# Mutating a nanobody against a DinB-like protein

The target was a DinB-like domain-containing protein from Actinomycetes, possibly one domain of a longer chain. Its binding site combined a hydrophobic patch on helices with neighbouring loops, rich in proline and bearing acidic side chains.

Target sequence: MASGPTVRTVDDWTEELLGQLELHWARQLRPRWEGLNDDEYFSEPAPGAWGLRWRPAGEGPDRLVGDYAVPPPEPAPVTTIGWRIRHLVGVVTGMRAMPPFAGEPFDVLGFASPPTATGALAQLDDAVARWSADVRALGASRLTDPAGPPDAAVTGWSVAGIVLHVHRELIHHGAEISLLRDLYAAGSLTAGGPRPVRGR

Starting nanobody: EVQLVESGGGLVQAGGSLRLSCAASGSTFNFKYLGWYRQAPGKQRVVVASIILFGIRIYSNSVKGRFTISRDNAKNTVYLQMNSLKPEDTAVYYCWLYLGSGRNYWGQGTQVTVSS

Predicted starting complex, target first:
Amino acid sequence: MASGPTVRTVDDWTEELLGQLELHWARQLRPRWEGLNDDEYFSEPAPGAWGLRWRPAGEGPDRLVGDYAVPPPEPAPVTTIGWRIRHLVGVVTGMRAMPPFAGEPFDVLGFASPPTATGALAQLDDAVARWSADVRALGASRLTDPAGPPDAAVTGWSVAGIVLHVHRELIHHGAEISLLRDLYAAGSLTAGGPRPVRGR
Amino acid sequence: EVQLVESGGGLVQAGGSLRLSCAASGSTFNFKYLGWYRQAPGKQRVVVASIILFGIRIYSNSVKGRFTISRDNAKNTVYLQMNSLKPEDTAVYYCWLYLGSGRNYWGQGTQVTVSS
């Protein structure tokens, strides 16, 4: 018995989800960050902005890390571009380190941020590339499985829900990076706040 | 409107245990961070334990090893298991839930009293 043409449904939802992210990344986000320099990277949009700081001497490895507090301050602080890039690296790489992904253990609070904009963009580019590869390696059959780190807001979400969460974070905070850069270029931010210094 | 209902407080002898619960209702649950704070008489409210990114638990030094925070997303509930209680743990304990963007929600508090 011959069948007529079959209307094909989308049967590789992994590629649909990654295709939307990769299109947005390639067309809307990453080109906006070409030529990002260190003055932009460290520029504080307002007093009290969260940014990157060298760990104080004697408090573990000599690393540039991001400001944080629990509870977060009220009102929520604005941040430097560097802080937002660090946040995205942390979300993407931290999620890759948790089931169902098989990435290496990752110190989300204590990992090193590069001291340059070029280094930070390379770190984020690598994180996003590894994310795409890991999602492809899981495959579409895993998308409905429950997953998520234990005792987190995303605990028990479907793999697809976690993928969409990471993609929402990239789009949302990526747009914030782009806006901060536009404001800097327009002269609406204080040019070049203090650079972090070691041991001072 | 988010409503937080705390329970499990009370009077206990030093060395004893209590388990505090905080049930959240009135909105879509998926708070970004959550935790327990306490306020002793005449003191400021201070963090005791919190769950932040990726389920990372942070404890104040005074409670590490004695207290355990956990959450149950299906029940919209957060817990604080308090073991080896000391008189200095006497305080009003407040549930704290954080949705992001400066949106904090606090419970009314539950009294914990540890007698010697």

All structures and binding effects described here were computed, and none was measured. Residues are numbered sequentially along each chain, without an antibody numbering scheme. Every mutation was made in the nanobody and compared with the parent sequence, meaning the best design up to that round.

## Round 1

Threonine in place of Ile52 and arginine in place of Phe54, both in CDR2, were predicted to be damaging. Ile52 had rested against target Val70 and Leu109, and Phe54 against the helical patch of Val91, Gly94, Met95 and Met98. No reliable pose emerged, perhaps because polar groups suit these greasy surfaces poorly.

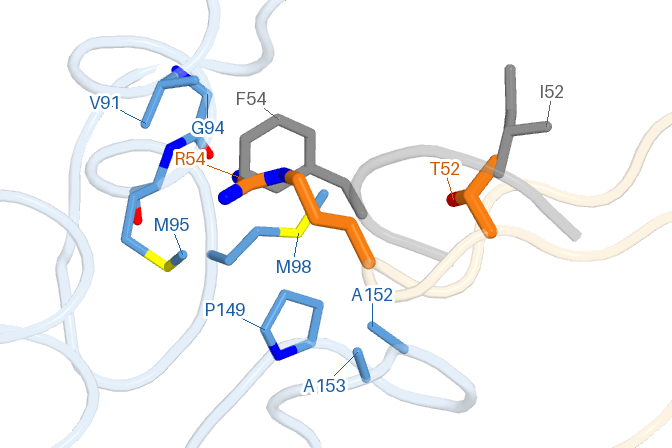
Arginine at 54 and threonine at 52 are overlaid on the parent's pose near target Val91, Met95 and Met98, with old side chains gray, new ones orange and target residues blue. Each close-up shows one of several predicted models, with close polar atoms joined by dashes; a bond that most other predictions lack is treated as absent in the text.

## Round 2

Valine in place of Ser50 (CDR2), with tyrosine in place of Asn104 (CDR3), was also predicted to be damaging. Ser50 had only grazed target Val70, but Asn104 had hydrogen-bonded to target Glu74. Disturbing that bond may have mattered, though the variant's placement was too uncertain to tell.

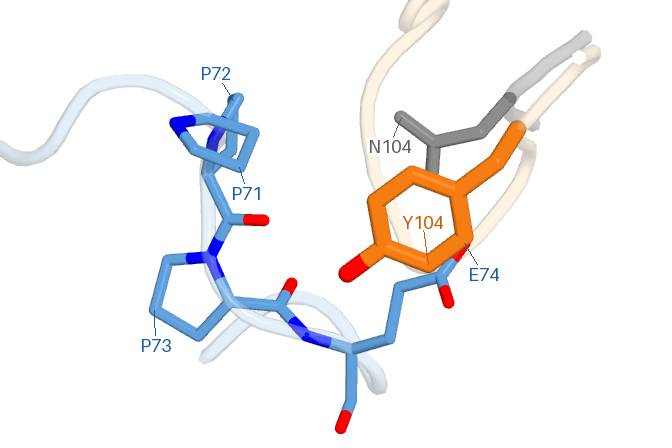
Tyrosine at 104 is overlaid on the parent's pose beside target Pro72 and Glu74.

## Round 3

This round put leucine in place of Tyr33 (CDR1), histidine in place of Phe54 and arginine in place of Ser101 (CDR3). The predicted effect was damaging, with no dependable pose. Tyr33 had lain against target Pro72, a natural partner for an aromatic ring, and histidine offered the methionine patch a more polar ring than phenylalanine.

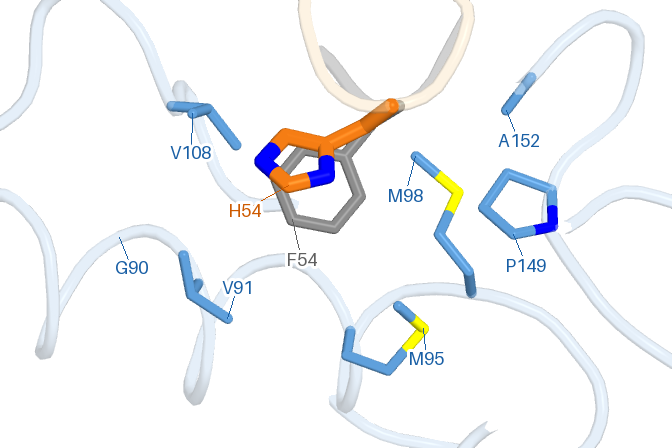
Histidine at 54 is overlaid on the parent's pose near target Val91, Met95 and Met98.

## Round 4

Asparagine in place of Ser50, arginine in place of Ser101 and leucine in place of Arg103 were predicted to be tolerated. Asn50 settled against target Val70, while nanobody Ile51 lost contact with target Asp151. Positions 101 and 103 had no stable contact before or after. Without a net gain, the starting design remained the parent.

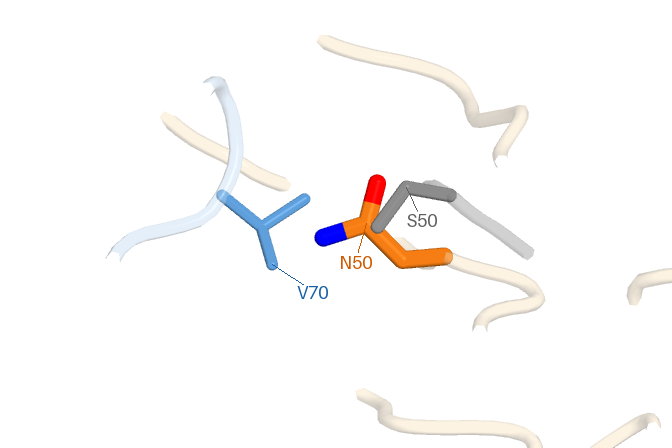
Asparagine at 50 is shown beside target Val70.

## Round 5

Proline in place of Arg57 (CDR2) and aspartate in place of Gly102 (CDR3) were predicted to be damaging. Proline could not reproduce Arg57's salt bridge to target Asp151, and aspartate added negative charge where glycine had brushed target Glu74. Either could explain the lack of a settled pose.

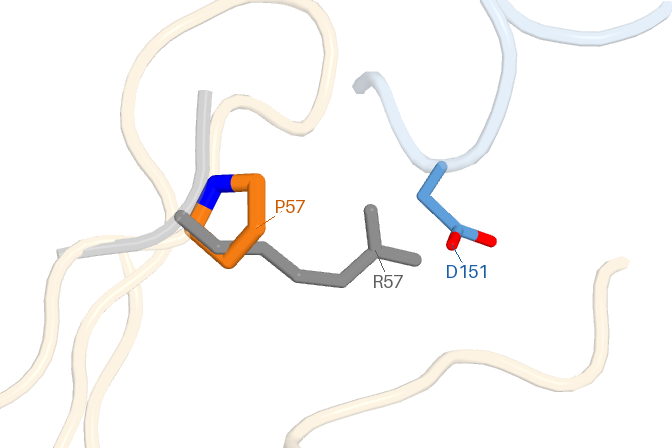
Proline at 57 is overlaid on the parent's pose near target Asp151.

## Round 6

Methionine in place of Asn30, phenylalanine in place of Trp96 and leucine in place of Tyr98 gave a damaging prediction. Asn30 in CDR1 had scarcely reached target Ala153. In CDR3, however, Trp96 had covered target Val70, Pro71 and Pro72, and Tyr98 had also met Pro72. Shrinking both may have weakened that cover, but no trustworthy pose was available to check.

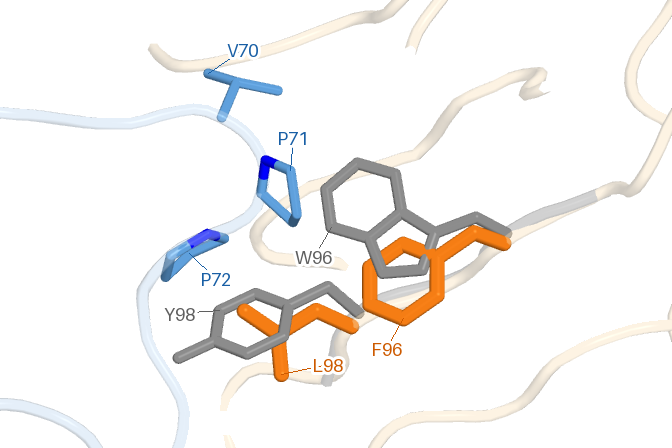
Phenylalanine at 96 and leucine at 98 are overlaid on the parent's pose by target Val70, Pro71 and Pro72.

## Round 7

Leucine in place of Phe54 and glutamate in place of Ile58 (CDR2) were predicted to be advantageous. Leu54 kept target Gly94 and Met95, gave up Val91 and Met98, and reached Pro149. Position 58 stayed peripheral, skimming target Leu109 instead of Val70.

Elsewhere, nanobody Leu53 engaged target Val108 and Leu109 as Ile52 released Leu109, and Asn104 gained a hydrogen bond to the target's Pro72 backbone. These adjustments may explain the gain, which neither mutation could claim alone. Both entered the parent sequence.

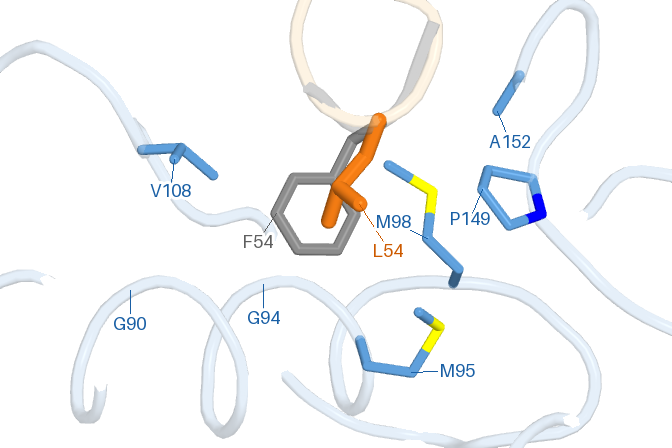
Leucine at 54 is shown among target Gly94, Met95, Met98 and Pro149.

## Round 8

Lysine in place of Arg57, with tyrosine in place of Ser101, was predicted to be tolerated. Lysine preserved the salt bridge to target Asp151, and Tyr101 packed against and hydrogen-bonded to target His172. Nanobody Ile52 and Leu53 lost their respective contacts with target Tyr68 and Leu109, possibly cancelling any benefit. Neither mutation was kept.

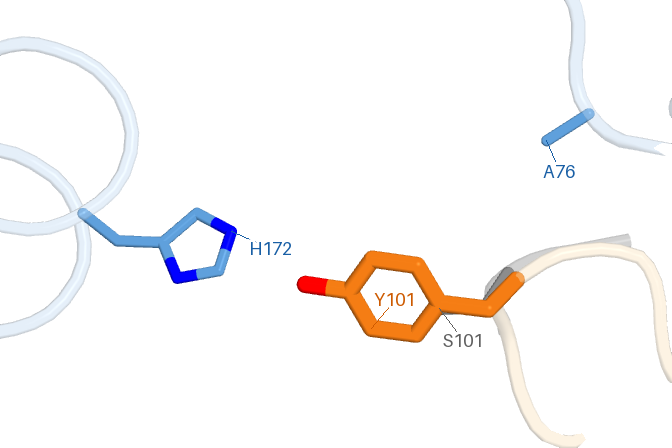
Tyrosine at 101 is shown with target Ala76 and His172.

## Round 9

Threonine in place of Leu54, isoleucine in place of Gly55 and arginine in place of Tyr98 were predicted to be severely damaging, and the pose became uncertain. Threonine offered the helical patch less hydrophobic surface, while arginine removed a ring from target Pro72. Isoleucine may also have crowded the target's Pro150 to Ala152 loop, which Gly55 had lightly touched.

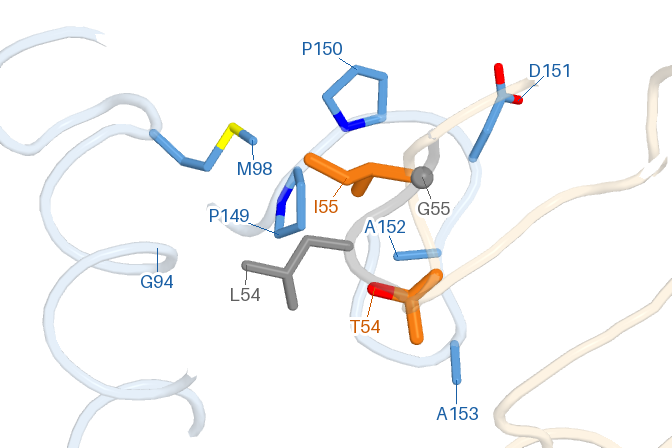
Threonine at 54 and isoleucine at 55 are overlaid on the parent's pose near target Met98, Pro149 and Asp151.

## Round 10

For glycine in place of Leu54 and aspartate in place of Gly102, the prediction was again highly damaging, without a credible pose. Glycine left no side chain to meet target Gly94, Met95 and Pro149. Aspartate near target Glu74 may have added repulsion.

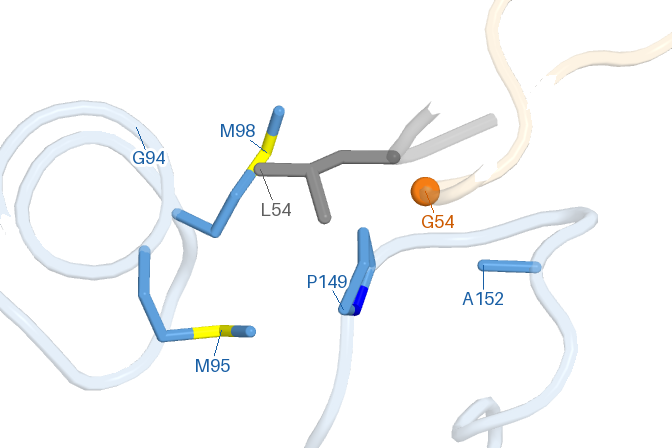
Glycine at 54 is overlaid on the parent's pose by target Gly94, Met95 and Pro149.

## Round 11

Alanine in place of Gly55 and tyrosine in place of Arg57 were predicted to be very damaging. The variant could not be placed reliably. Tyrosine lacked the charge to pair with target Asp151, and even a methyl group at 55 might have disturbed CDR2 beside that residue.

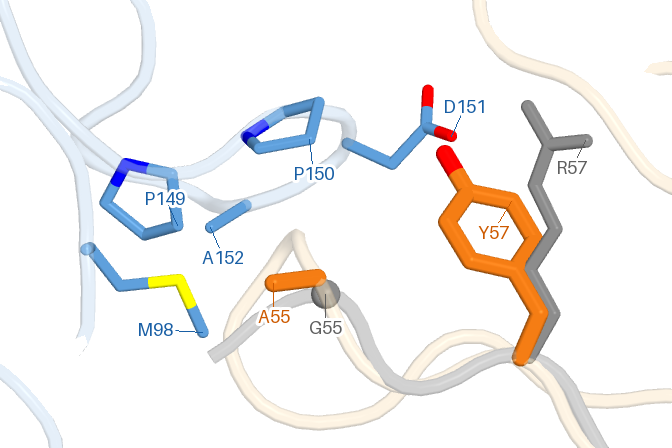
Alanine at 55 and tyrosine at 57 are overlaid on the parent's pose near target Pro150, Asp151 and Ala152.

## Round 12

Asparagine in place of Ser50, methionine in place of Leu53 and phenylalanine in place of Leu54 were predicted to be advantageous. The restored ring kept leucine's partners and added target Val91, Met98 and Val108, suggesting that it filled the patch more fully. Met53 held target Leu109 and exchanged Val108 for Tyr68, which nanobody Ile52 released. Asn50 met target Val70.

Their separate contributions were unresolved. All three joined Glu58 in the parent sequence.

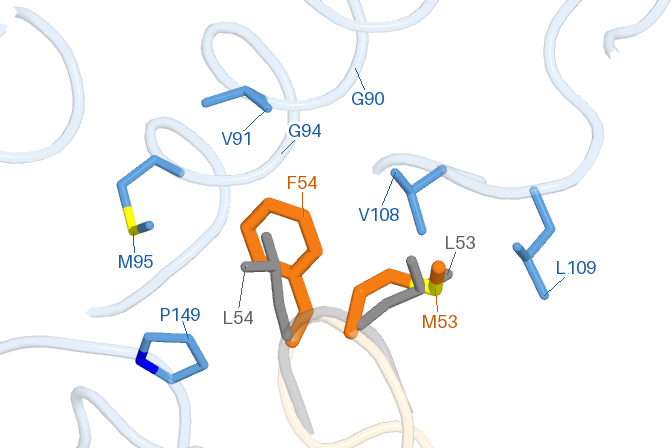
Phenylalanine at 54 and methionine at 53 are shown with target Val91, Met95, Val108 and Leu109.

## Round 13

Asparagine in place of Arg57 and leucine in place of Trp96 had a strongly damaging predicted effect, leaving the pose in doubt. The pair removed the charge facing target Asp151 and the large ring over target Val70, Pro71 and Pro72, so the loss could have come from either region.

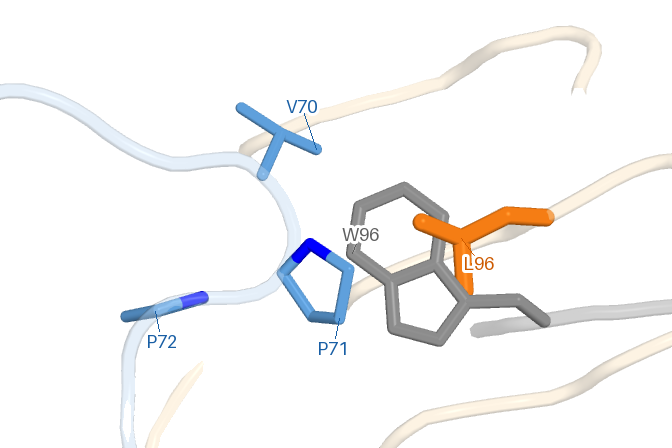
Leucine at 96 is shown with target Val70, Pro71 and Pro72.

## Round 14

Tyrosine in place of Phe54, alanine in place of Ser101 and threonine in place of Asn104 were predicted to be damaging. Tyr54 hydrogen-bonded to the target's Gly90 backbone but lost Val91 and Pro149. Thr104 bonded to target Glu74 but no longer to Pro72, which nanobody Trp96 also released. Ala101 made no lasting contact. The new hydrogen bonds apparently did not repay these losses.

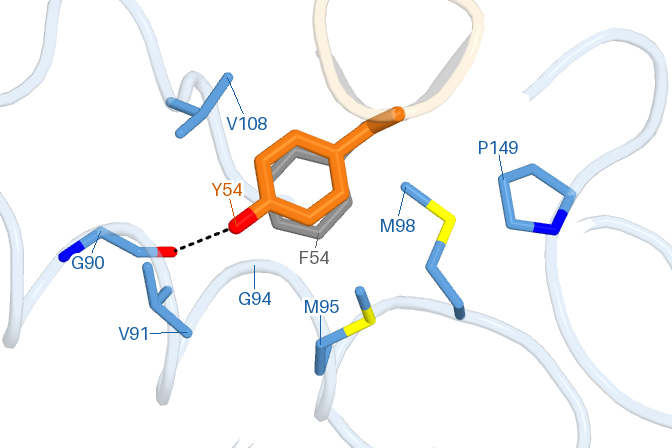
Tyrosine at 54 is shown with target Gly90, Val91, Met95 and Pro149.

## Round 15

Lysine in place of Arg57 and methionine in place of Trp96 were predicted to be tolerated. Lysine again paired with target Asp151. Met96 retained only target Pro71, but nanobody Tyr33 picked up target Val70 and Asn104 packed against target Glu74, perhaps compensating. The parent was unchanged. Set beside round 13, this suggested that charge at 57 mattered more than a ring at 96, although methionine and leucine also differ.

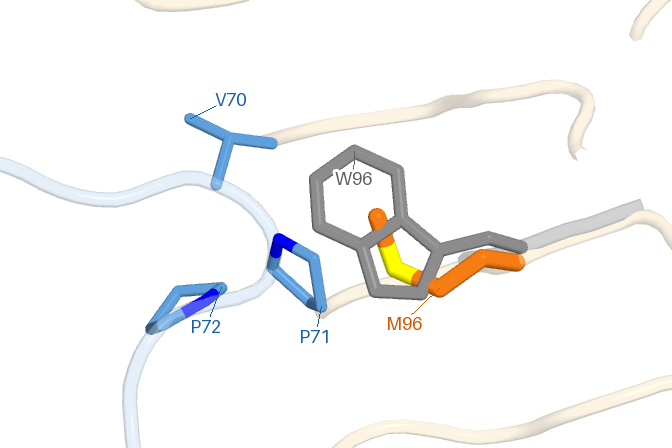
Methionine at 96 is shown with target Val70, Pro71 and Pro72.

## Round 16

Tryptophan in place of Tyr33, together with isoleucine in place of Phe54, was predicted to be severely damaging. Trp33 kept target Pro72 and added Val70, but Ile54 lost target Val91, Val108 and Pro149, and nanobody Asn30 left target Ala153. Poorer filling of the helical patch was a plausible cause.

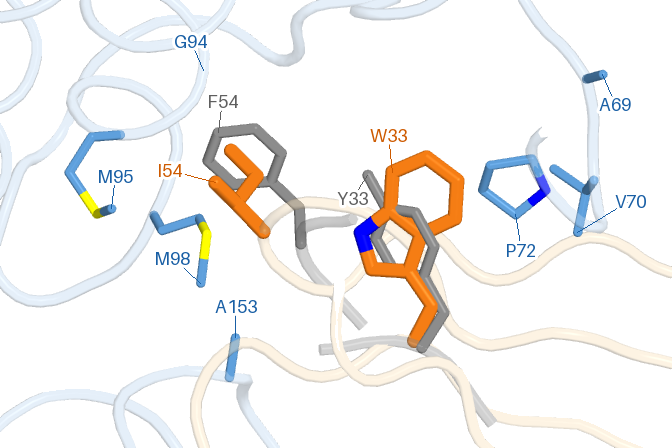
Isoleucine at 54 and tryptophan at 33 are shown with target Val70, Pro72, Met95 and Met98.

## Round 17

Asparagine in place of both Phe54 and Gly102 gave a highly damaging prediction. Asn54 retained only target Pro149, abandoning the helices, and nanobody Asn104 lost its bond to target Pro72. Gains at the edges, including Asn102 packing against target Pro75 and Ala76 and bonding to the Ala76 backbone, seemingly could not compensate.

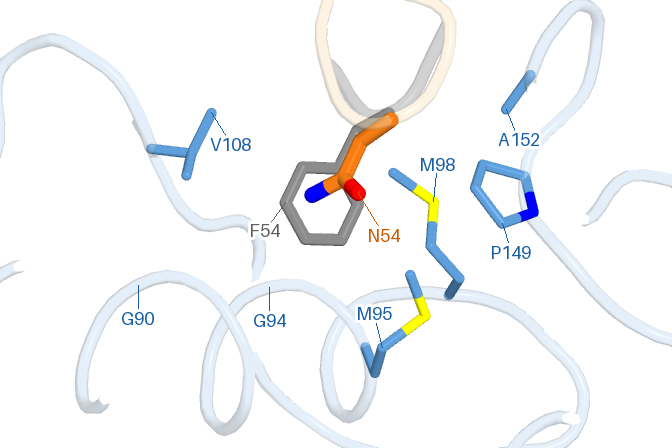
Asparagine at 54 is shown near target Met95, Met98 and Pro149.

## Round 18

Threonine in place of Ile51 and leucine in place of Gly102 were predicted to be strongly damaging. Position 51 lost a faint contact with target Asp151, and Leu102 only brushed target Glu74. Nanobody Met53 gained target Val108, while Asn104 lost its bond to target Pro72 and framework Trp106 left target Pro71. These modest changes did not readily explain so large a loss.

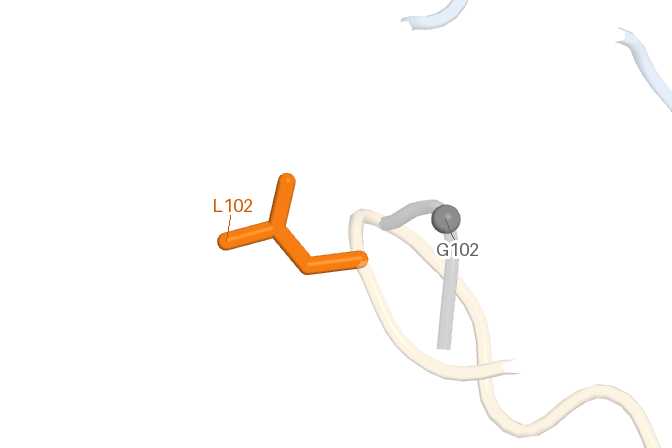
Leucine at 102 is shown with the earlier nanobody overlaid on the new pose and no target residue close enough to draw.

## What the predictions favor

The best design came from round 12, with a confidently modelled interface and predicted binding far better than the start. It carried asparagine in place of Ser50, methionine in place of Leu53 and glutamate in place of Ile58.

Final nanobody: EVQLVESGGGLVQAGGSLRLSCAASGSTFNFKYLGWYRQAPGKQRVVVANIIMFGIREYSNSVKGRFTISRDNAKNTVYLQMNSLKPEDTAVYYCWLYLGSGRNYWGQGTQVTVSS

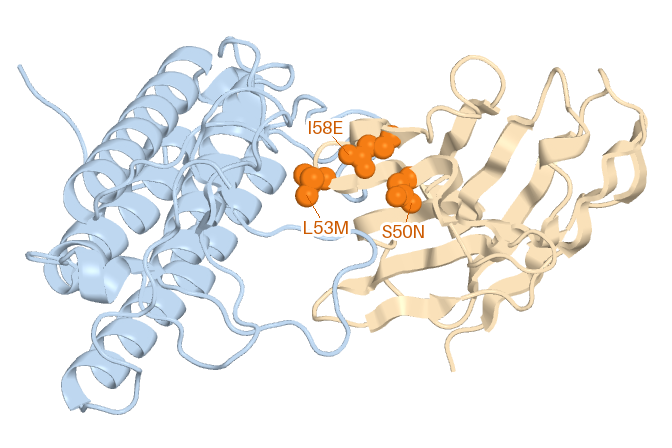
The final complex shows the target in pale blue, the nanobody in pale orange and the side chains that differ from the start as orange spheres.

Most clues came from combined mutations, so the preferences are inferences. The predictions favored phenylalanine at nanobody position 54 against the target's helical patch, with leucine a workable alternative. Beside it, hydrophobic Ile52 and Met53 covered target Val70, Tyr68 and Leu109, with Asn50 also meeting Val70. Position 57 called for arginine or lysine opposite target Asp151.

Along the target's Val70 to Glu74 loop, the favored arrangement placed nanobody Tyr33, Tyr37, Trp96, Tyr98 and Trp106 against the prolines, with methionine tolerated at 96 and Asn104 supplying hydrogen bonds. Positions 101 and 103 appeared permissive. The predictions argued against small, polar or beta-branched residues at 54, losing the positive charge at 57, and replacing the glycines at 55 and 102.